# Minibinder mutations against a DUF1579 domain-containing protein

The target was a DUF1579 domain-containing protein from Flavobacteriaceae, and the sequence used may be one domain of it.

Target sequence: MMKINYKCFFLFFSLIVVSMYSFAQKTDYTCQNRVYDYLKTTIGMWNVITKDRTSPGVYENNKGKSNITNLIEGCGIKESYRGKYKDKNYAREVMIVGQDSISVEMSALDSEHGSFSILNGKVENDKLVIYWFRNKDVKKLQSKYILSIENKDKFEFSSYLSTDYGKNWALTHERIYSRID

Starting binder, 93 residues: MSKEEFISFIEKLMKILKDSNPDGYEQLEKLKEEVESQGSPNGDQFDSFLDFLLDIHDEYEKANDNSKSKLAKELSDLMIDYVNAFYLEFFRQ

Predicted starting complex, target first:
């Protein structure tokens, strides 16, 4: 004689449905966990010291704060920066989105300029490196951006420019991030 | 880039070219006058100035003339400052 317990069966199915719903919600996004493990250490609130080239050999230092947040639960990061530049209020929004296990796209918008562009980069030797160049001049003019994570409480972002096909590089911009506790 | 900033870059290049490239100096005078007569500069003017600056830099860097070779360093610095001031144009494809 077979005994059927409908109350236990119903409770078992209810637990399965709740568990499946929970798992589906956490794993539904294809872009999750690509290069994010590298980028996630930048999430949080930061004091930022910037160093900006204003003329040959002359740099202006400024201060600001950044809030770096998760995009689409592990697809990338977004930085919202507020600070000073040339005695004016300055704001910047940057998104860095993982394309695969080592590749990213970066886009930026700031308060001095109103358009997006998309740059491609890769993690190389534990640094994120992003290049830009003009095809029109056979890559004579190039930009290089380097994100370098020192530890959980400090990282740097640097910008360089070459006018000689990448033979020599001049520092144009540097950001030093210190985590706010 | 503001009209005033762009004119400042034009004037800096004119100073470099005054004695070393009179034809280039004259072309920049015309560009400056054109920009001064406008409400704001346009993207073609920004791009043409950069192309011109790159061409002059290449010419001077390859020259067998010590004075032009020294000016190539000033041109490189001007180029870096111009591109750095106009950074969003370099993100356009």
């Amino acid at each position: 004689m077979m005994k059927i317990n409908y109350k236990c069966f119903f409770l078992f199915f209810s637990l399965i449905v709740v568990s499946m719903y929970s798992f589906a919600q956490k794993t539904d996004y294809t872009c999750q966990n690509r290069v994010y493990d590298y980028l996630k250490t930048t999430i949080g609130m930061w004091n930022v010291i910037t160093k900006d080239r204003t003329s040959p050999g002359v740099y202006e230092n400024n201060k600001g704060k950044s809030n770096i947040t998760n995009l689409i639960e592990g697809c990338g990061i977004k930085e919202s920066y507020r600070g000073k530049y040339k005695d004016k209020n300055y704001a910047r929004e940057v998104m860095i989105v993982g394309q695969d296990s080592i590749s990213v796209e970066m886009s930026a918008l700031d308060s001095e300029h109103g358009s997006f562009s998309i740059l491609n980069g890769k993690v190389e030797n534990d640094k994120l490196v992003i290049y830009w160049f003009r095809n029109k001049d056979v890559k004579k003019l190039q930009s290089k951006y380097i994100l370098s994570i020192e530890n959980k409480d400090k990282f740097e972002f640097s910008s360089y420019l070459s006018t000689d096909y990448g033979k020599n590089w001049a520092l144009t911009h540097e950001r030093i991030y210190s985590r706010i506790d | 880039m503001s009209k005033e900033e762009f004119i400042s870059f034009i004037e800096k290049l004119m100073k470099i070219l005054k004695d070393s490239n009179p034809d280039g100096y004259e072309q920049l005078e015309k560009l400056k006058e054109e920009v001064e007569s406008q409400g704001s500069p346009n993207g073609d003017q920004f791009d043409s100035f950069l192309d011109f600056l790159l061409d002059i830099h290449d010419e001077y860097e390859k020259a067998n003339d010590n004075s032009k070779s020294k000016l190539a360093k000033e041109l490189s610095d001007l180029m870096i400052d111009y591109v750095n001031a106009f950074y969003l144009e370099f993100f356009r494809q």

The structures were modelled and every change in binding was scored by computer from those models; nothing here was measured.

## Helices 3 and 4 against the basic target residues

Trial 1 placed four mutations in helix 3 of the starting binder, the first working design: L50→A, D51→S, L54→F and D58→Q. By the model, the variant was far less likely to bind, and none of the four was kept. Previously, binder L50 had lain against target R134 and L141, D51 had formed salt bridges with R134 and K136, L54 had rested on D137 and K140, and D58 had paired with K140. Afterwards A50, S51 and Q58 held no lasting contact, F54 met only L141, and the binder sat differently. Removing two negative charges opposite basic residues probably contributed.

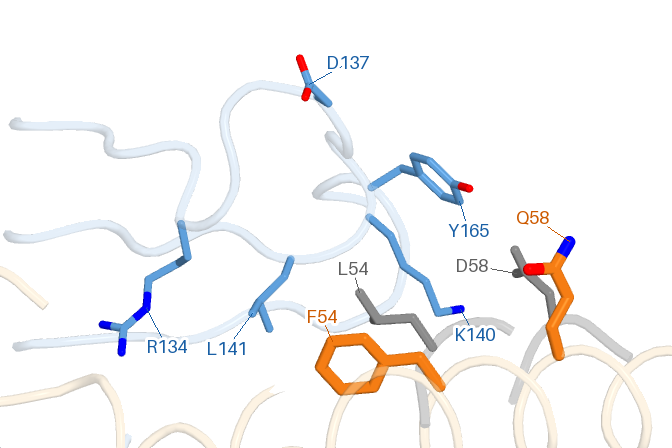
L54→F and D58→Q in close-up, with the old side chains gray, the new ones orange and target residues R134, D137, K140, L141 and Y165 blue. Each close-up shows one of several predicted models, with close polar atoms joined by dashes; the text counts only contacts that most of the models share.

Trial 2 paired I80→L in helix 4 with L88→M in the C-terminal loop. This variant underperformed the working design in silico, which therefore stayed unchanged. L80 kept the contacts I80 had made with target R53, L161 and T163, and added A170. At position 88, a slight touch on D110 and H113 became an equally slight one on S143 and Y145. Binder D77, not itself mutated, lost its salt bridge with R53, which may account for some of the decline.

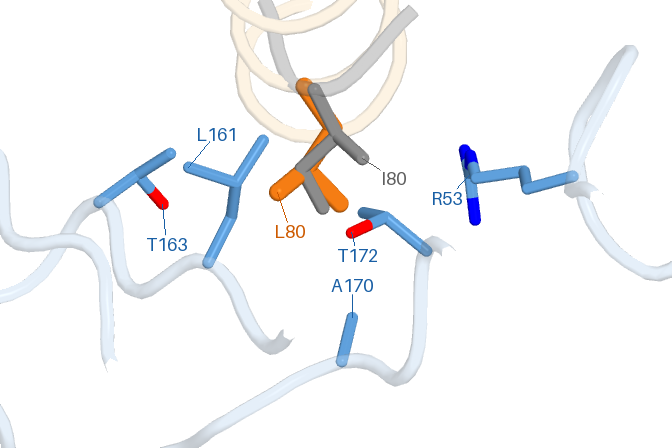
I80→L in close-up, with target residues R53, L161, T163, A170 and T172.

Trial 3 returned to helix 3 with L50→S and D51→E. Predicted binding was greatly diminished, and both mutations were dropped. S50 no longer reached target R134 or L141, as might be expected of a small polar side chain replacing a larger nonpolar one. E51 kept the negative charge of D51, yet its salt bridges with R134 and K136 disappeared as the binder shifted. Charge alone was apparently not enough at position 51. A new salt bridge between binder E61 and target K140 did not make up the difference.

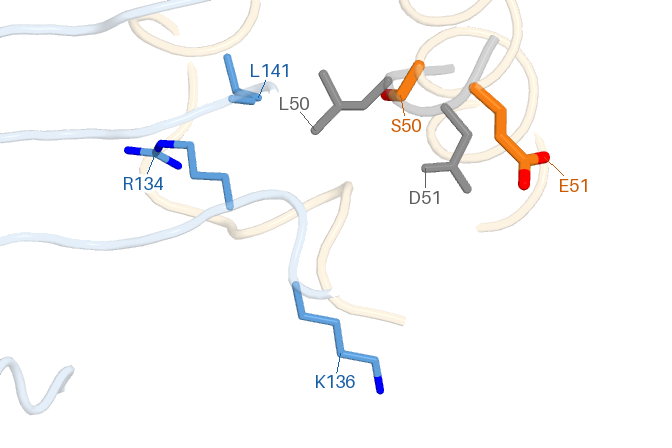
L50→S and D51→E in close-up, with target residues R134, K136 and L141.

## Helix 3 together with the C-terminal loop

Trial 4 combined D47→Y and D51→V in helix 3 with L88→Q and F90→L in the loop. The model expected this set to reduce affinity, so the working design was retained. D47 and D51 had both formed salt bridges with target R134 and K136; Y47 lay against V138 instead, and V51 touched nothing lastingly. Q88 rested on H113, while L90 lost the contacts F90 had made with W132, R134 and L141. The binder also moved. The loss of two acidic side chains facing basic residues is a likely factor, though not a separable one.

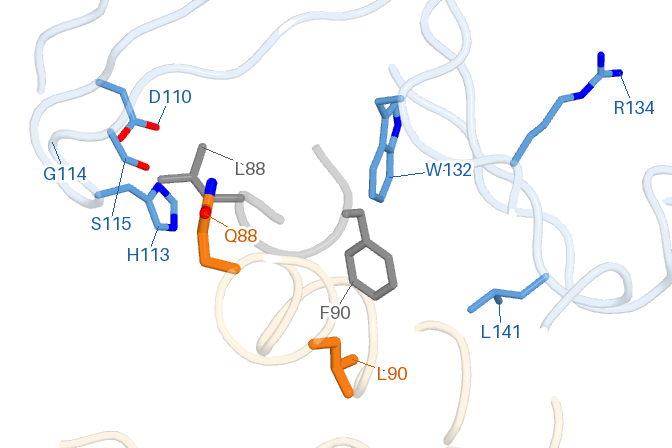
L88→Q and F90→L in close-up, with target residues D110, H113, G114, S115, W132, R134 and L141.

Trial 5 tested D51→F, L54→D and D58→R in helix 3 alongside F90→Y in the loop. It was less likely to bind than the working design, by the model, and was not adopted. F51 exchanged salt bridges with target R134 and K136 for contact with D137 and V138. D54 gained a salt bridge with K140, but R58, now positively charged like K140, only grazed it. Y90 had no lasting contact in the shifted pose. Placing a positive charge opposite K140 was probably unfavourable.

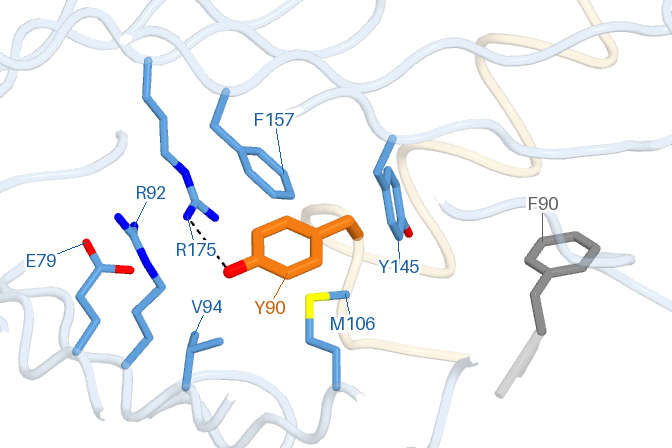
F90→Y in close-up, the old binder laid onto the new pose, with target residues E79, R92, V94, M106, Y145, F157 and R175.

## L50 and the R53 side of helix 4

Trial 6 joined L50→F in helix 3 to D81→H in helix 4. The predicted loss of binding was large, and neither mutation was carried forward. F50 still lay against target R134 and L141, just as L50 had. H81 gave up the salt bridge between D81 and R53, and its side chain hydrogen-bonded to the backbone of T54 instead. Elsewhere, D51 lost K136, L54 lost D137 and N84 lost T172. The listed contacts do not fully explain so large a drop.

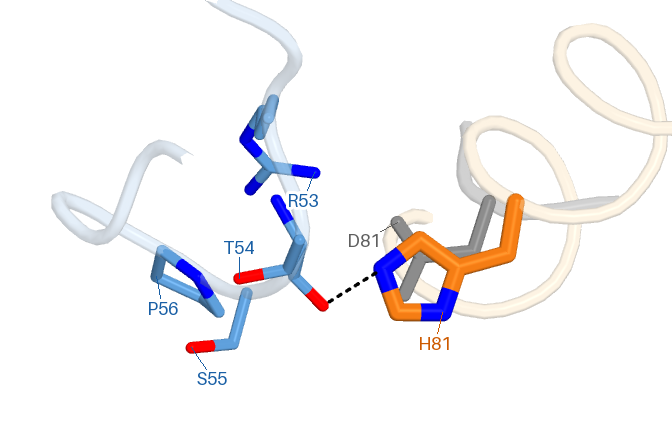
D81→H in close-up, with target residues R53, T54, S55 and P56.

Trial 7 brought together L50→A, I80→Y, L88→F and F90→L. In silico it fell far short of the working design, which again stood. A50 merely brushed target R134. Y80 kept R53, L161 and T163, added A170, and hydrogen-bonded to the backbone of L161. F88 found W132 and Y145, whereas L90 made only marginal contacts. Binder Y87 also gained a hydrogen bond to R134. The variant thus gained several contacts and still scored poorly; the reduced nonpolar surface at positions 50 and 90 may have mattered more.

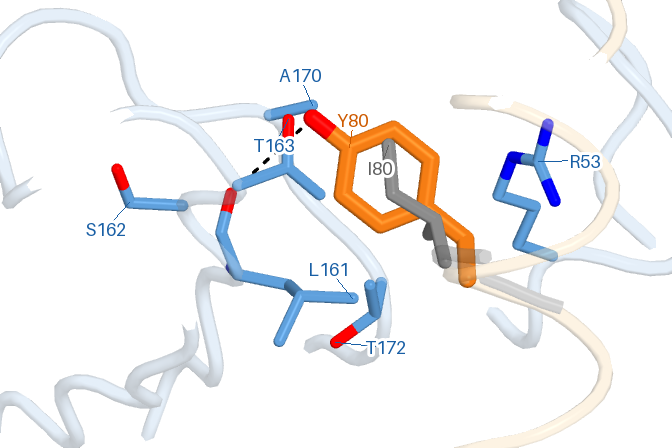
I80→Y in close-up, with target residues R53, L161, S162, T163, A170 and T172.

## The C-terminal loop and the end of helix 4

Trial 8 changed two loop residues, L88→E and F91→L. Predicted binding was essentially unchanged, and the working design was left as it was. E88 rested on target H113 but brought its negative charge near that of D110. L91 moved from the surroundings of L119 and Y145 to W132. Any benefit of the contact with H113 may have been offset by repulsion from D110.

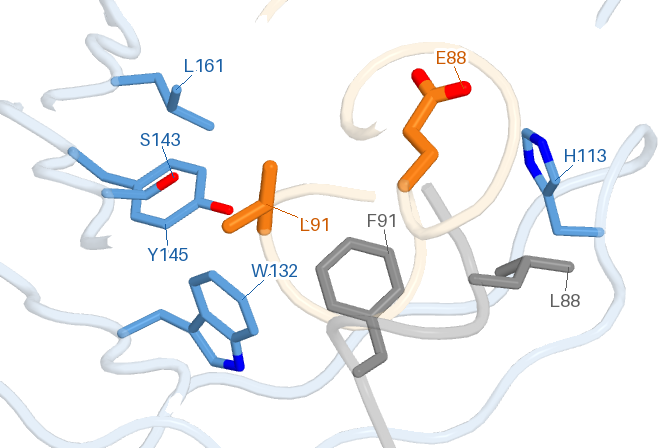
F91→L and L88→E in close-up, the old binder laid onto the new pose, with target residues H113, W132, S143, Y145 and L161.

Trial 9 introduced N84→L in helix 4 and L88→G in the loop. The pair outperformed the working design in silico, and both mutations were carried forward. The side chain of N84 had hydrogen-bonded to the backbone of target R53 and lain against T172; L84 touched both residues through nonpolar surface. G88 formed a backbone hydrogen bond to H113, where L88 had made only slight contact. The pose shifted, and binder F90 reached F157. Greater nonpolar contact at position 84 may have helped, but the two mutations were not tested apart.

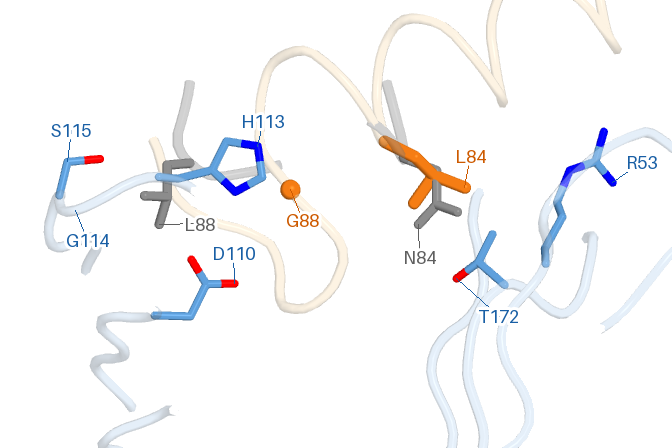
N84→L and L88→G in close-up, with target residues R53, D110, H113, G114, S115 and T172.

Trial 10 added L50→Q, D77→Y, M79→H and Q93→V to this new working design. Binding was predicted to be strongly diminished, so all four were discarded. Q50 lost its hold on target R134 and L141. Y77 stayed against P56 but could not replace the salt bridge from D77 to R53, and H79 kept its contact with T163. V93 gained M106 and A108 and a backbone hydrogen bond to R175. These gains came with a shifted pose in which D51 lost both its salt bridges; the missing charge pairs are a plausible cause.

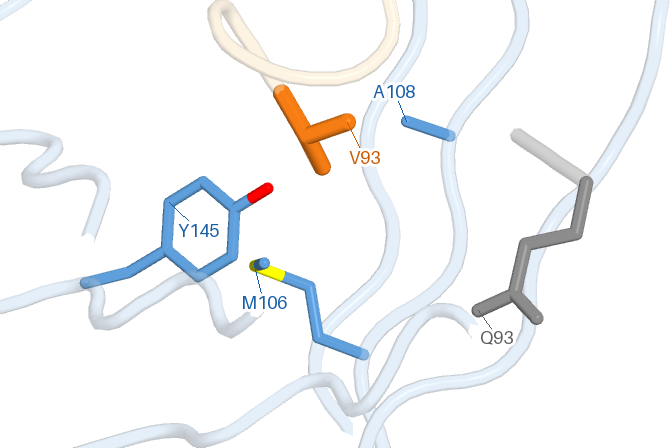
Q93→V in close-up, the old binder laid onto the new pose, with target residues M106, A108 and Y145.

Trial 11 comprised I80→Q, E89→D, F90→Y and R92→M. The model judged it less likely to bind, and the working design remained in place. Q80 hydrogen-bonded to target R53 and kept L161. D89 formed a salt bridge with R175 and hydrogen bonds to Y90 and H173, though it also lay near the like-charged D110. Y90 kept most of the contacts of F90 and hydrogen-bonded to R92. M92 gave up the salt bridge between R92 and D110, and binder D77 lost its own with R53. Those two losses may have outweighed the added polar contacts.

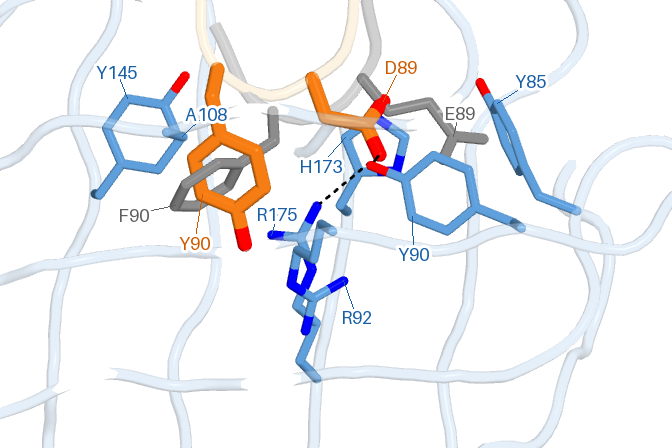
F90→Y and E89→D in close-up, with target residues Y85, Y90, R92, A108, Y145, H173 and R175.

Trial 12 altered neighbouring loop residues, F91→R and R92→K. The model predicted a boost in binding, and both changes entered the working design. F91 had rested on target S143 and L161; R91 instead met H113 and hydrogen-bonded to S115. K92 left the salt bridge that R92 had made with D110 and lay against W132. Binder D47 gained a backbone hydrogen bond to R134, although D51 lost K136. A polar side chain able to hydrogen-bond with S115 may suit position 91, but the separate effects are unknown.

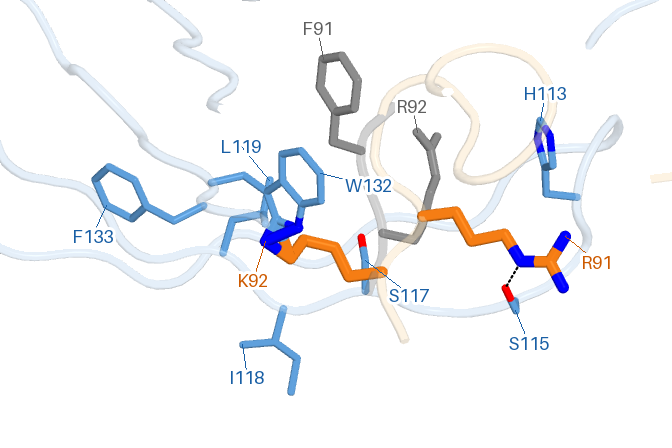
F91→R and R92→K in close-up, the old binder laid onto the new pose, with target residues H113, S115, S117, I118, L119, W132 and F133.

Trial 13 carried L13→S in helix 1 and L84→M, A85→V and Y87→M in helix 4. The set was expected to enhance affinity, and all four mutations were retained. Position 13 touched the target neither before nor after. M84 reached R53 as well as T172, and V85 preserved the backbone hydrogen bond to H113. M87 stayed on W132 but lost the contacts of Y87 with R134, including a hydrogen bond. Binder I80 regained L161, and E89 touched S159. The extra nonpolar contact at position 84 may have contributed, but no single mutation can be credited.

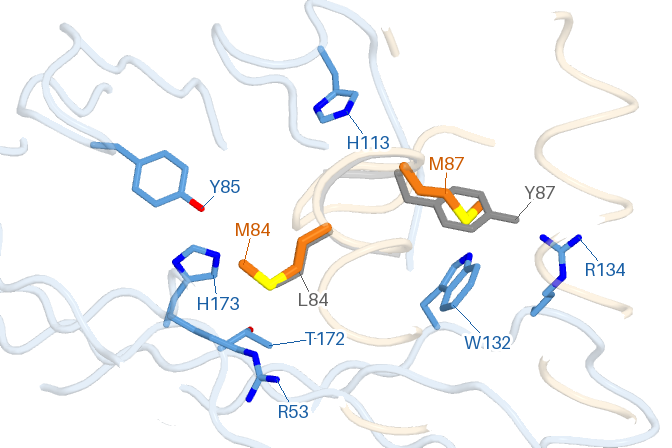
L84→M and Y87→M in close-up, with target residues R53, Y85, H113, W132, R134, T172 and H173.

## Loop residues 89 to 91

Trial 14 replaced two adjacent loop residues, E89→I and F90→E. It underperformed the working design in silico, and both were rejected. E89 had formed a salt bridge with target R175, a hydrogen bond to S159 and a backbone hydrogen bond to Y145; I89 only skimmed Y145. F90 had rested on R92, M106, A108 and Y145, whereas E90 met W132 alone. Isoleucine cannot supply the charge for R175, nor glutamate the aromatic surface of F90, which probably explains the decline.

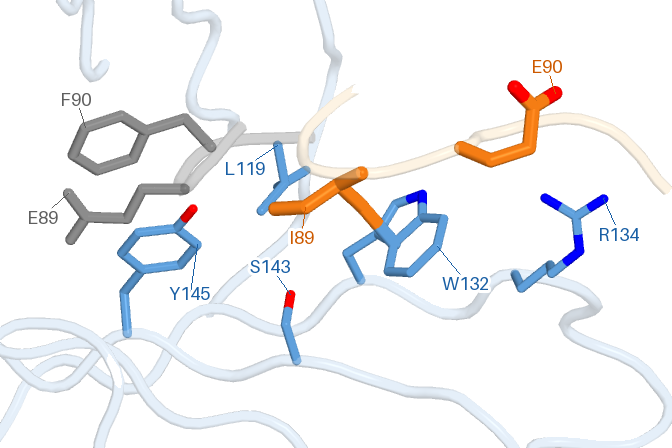
F90→E and E89→I in close-up, the old binder laid onto the new pose, with target residues L119, W132, R134, S143 and Y145.

Trial 15 coupled I80→T in helix 4 with R91→N in the loop. The model saw no real difference in binding, and the working design was not updated. T80 kept the contacts with target R53 and L161. N91 exchanged W132 for H113 and a hydrogen bond to S115. Binder K92 gained a backbone hydrogen bond to S117, while G88 lost its own to H113 and L50 lost R134. These gains and losses may roughly have cancelled.

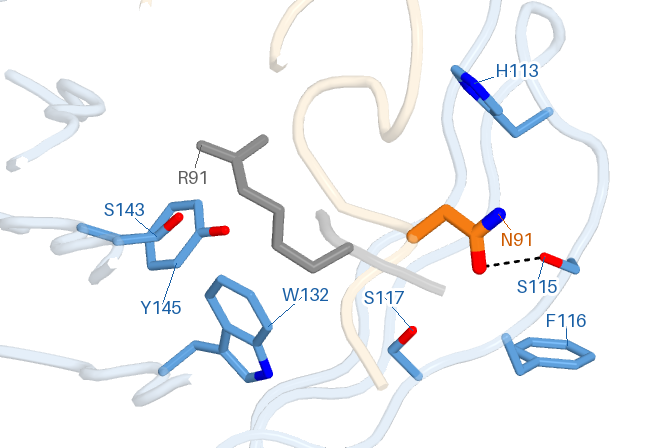
R91→N in close-up, with target residues H113, S115, F116, S117, W132, S143 and Y145.

## Acidic residues of helices 3 and 4

Trial 16 tested D47→S in helix 3 and D81→E in helix 4. Predicted binding was again about level, and neither mutation was adopted. D47 had held target R134 through a salt bridge and a backbone hydrogen bond; S47 scarcely met it. E81 lost the salt bridge D81 had made with R53, despite keeping its charge. Binder D51 and D77 pair with the same two arginines, which may have cushioned these losses.

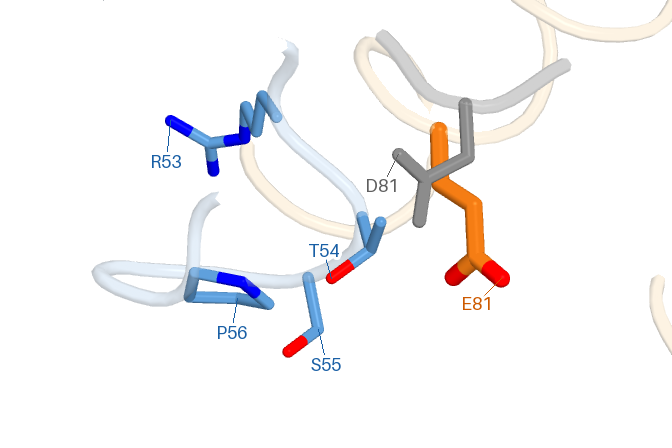
D81→E in close-up, with target residues R53, T54, S55 and P56.

## The best design

The working design from trial 13 was the best overall, and the model rated it far more likely to bind than the starting binder. It carried L13→S, N84→M, A85→V, Y87→M, L88→G, F91→R and R92→K.

Final binder: MSKEEFISFIEKSMKILKDSNPDGYEQLEKLKEEVESQGSPNGDQFDSFLDFLLDIHDEYEKANDNSKSKLAKELSDLMIDYVMVFMGEFRKQ

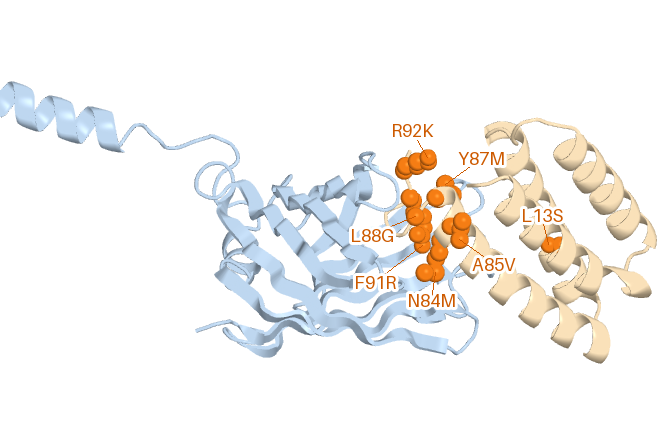
The whole final complex, with the target pale blue, the binder pale orange and the side chains that differ from the start shown as orange spheres.

## What this target asks of a binder

The predictions favoured acidic side chains in helix 3 opposite target R134 and K140. D51 and D58 were never replaced without a predicted loss, though always alongside other mutations. Glutamate did not rescue position 51, so both charge and fit seemed to matter there. D47 appeared more dispensable, since serine was tolerated in one pairing. L50 is best kept as leucine: alanine, serine, glutamine and phenylalanine all accompanied large predicted losses, although phenylalanine kept the same contacts.

In helix 4, D77 is worth keeping opposite R53, while D81 seemed less critical. Position 80 should touch R53 and L161; isoleucine was never bettered, and threonine was tolerated. Position 84 favoured a nonpolar side chain, leucine and then methionine, against R53 and T172. Methionine at position 87 was compatible with the best design.

In the loop, F90 should stay phenylalanine: leucine, tyrosine and glutamate all came with predicted losses. E89 should stay glutamate, opposite R175, because aspartate and isoleucine fared worse in combination. Glycine suited position 88, and position 91 was permissive. Lysine at position 92 belonged to a favoured pair, so a salt bridge with D110 did not appear essential.

The predictions advise against small or polar residues at position 50, positive charge opposite K140, and loss of the aromatic ring at position 90. They also caution against counting contacts alone, since several variants gained contacts and still scored worse.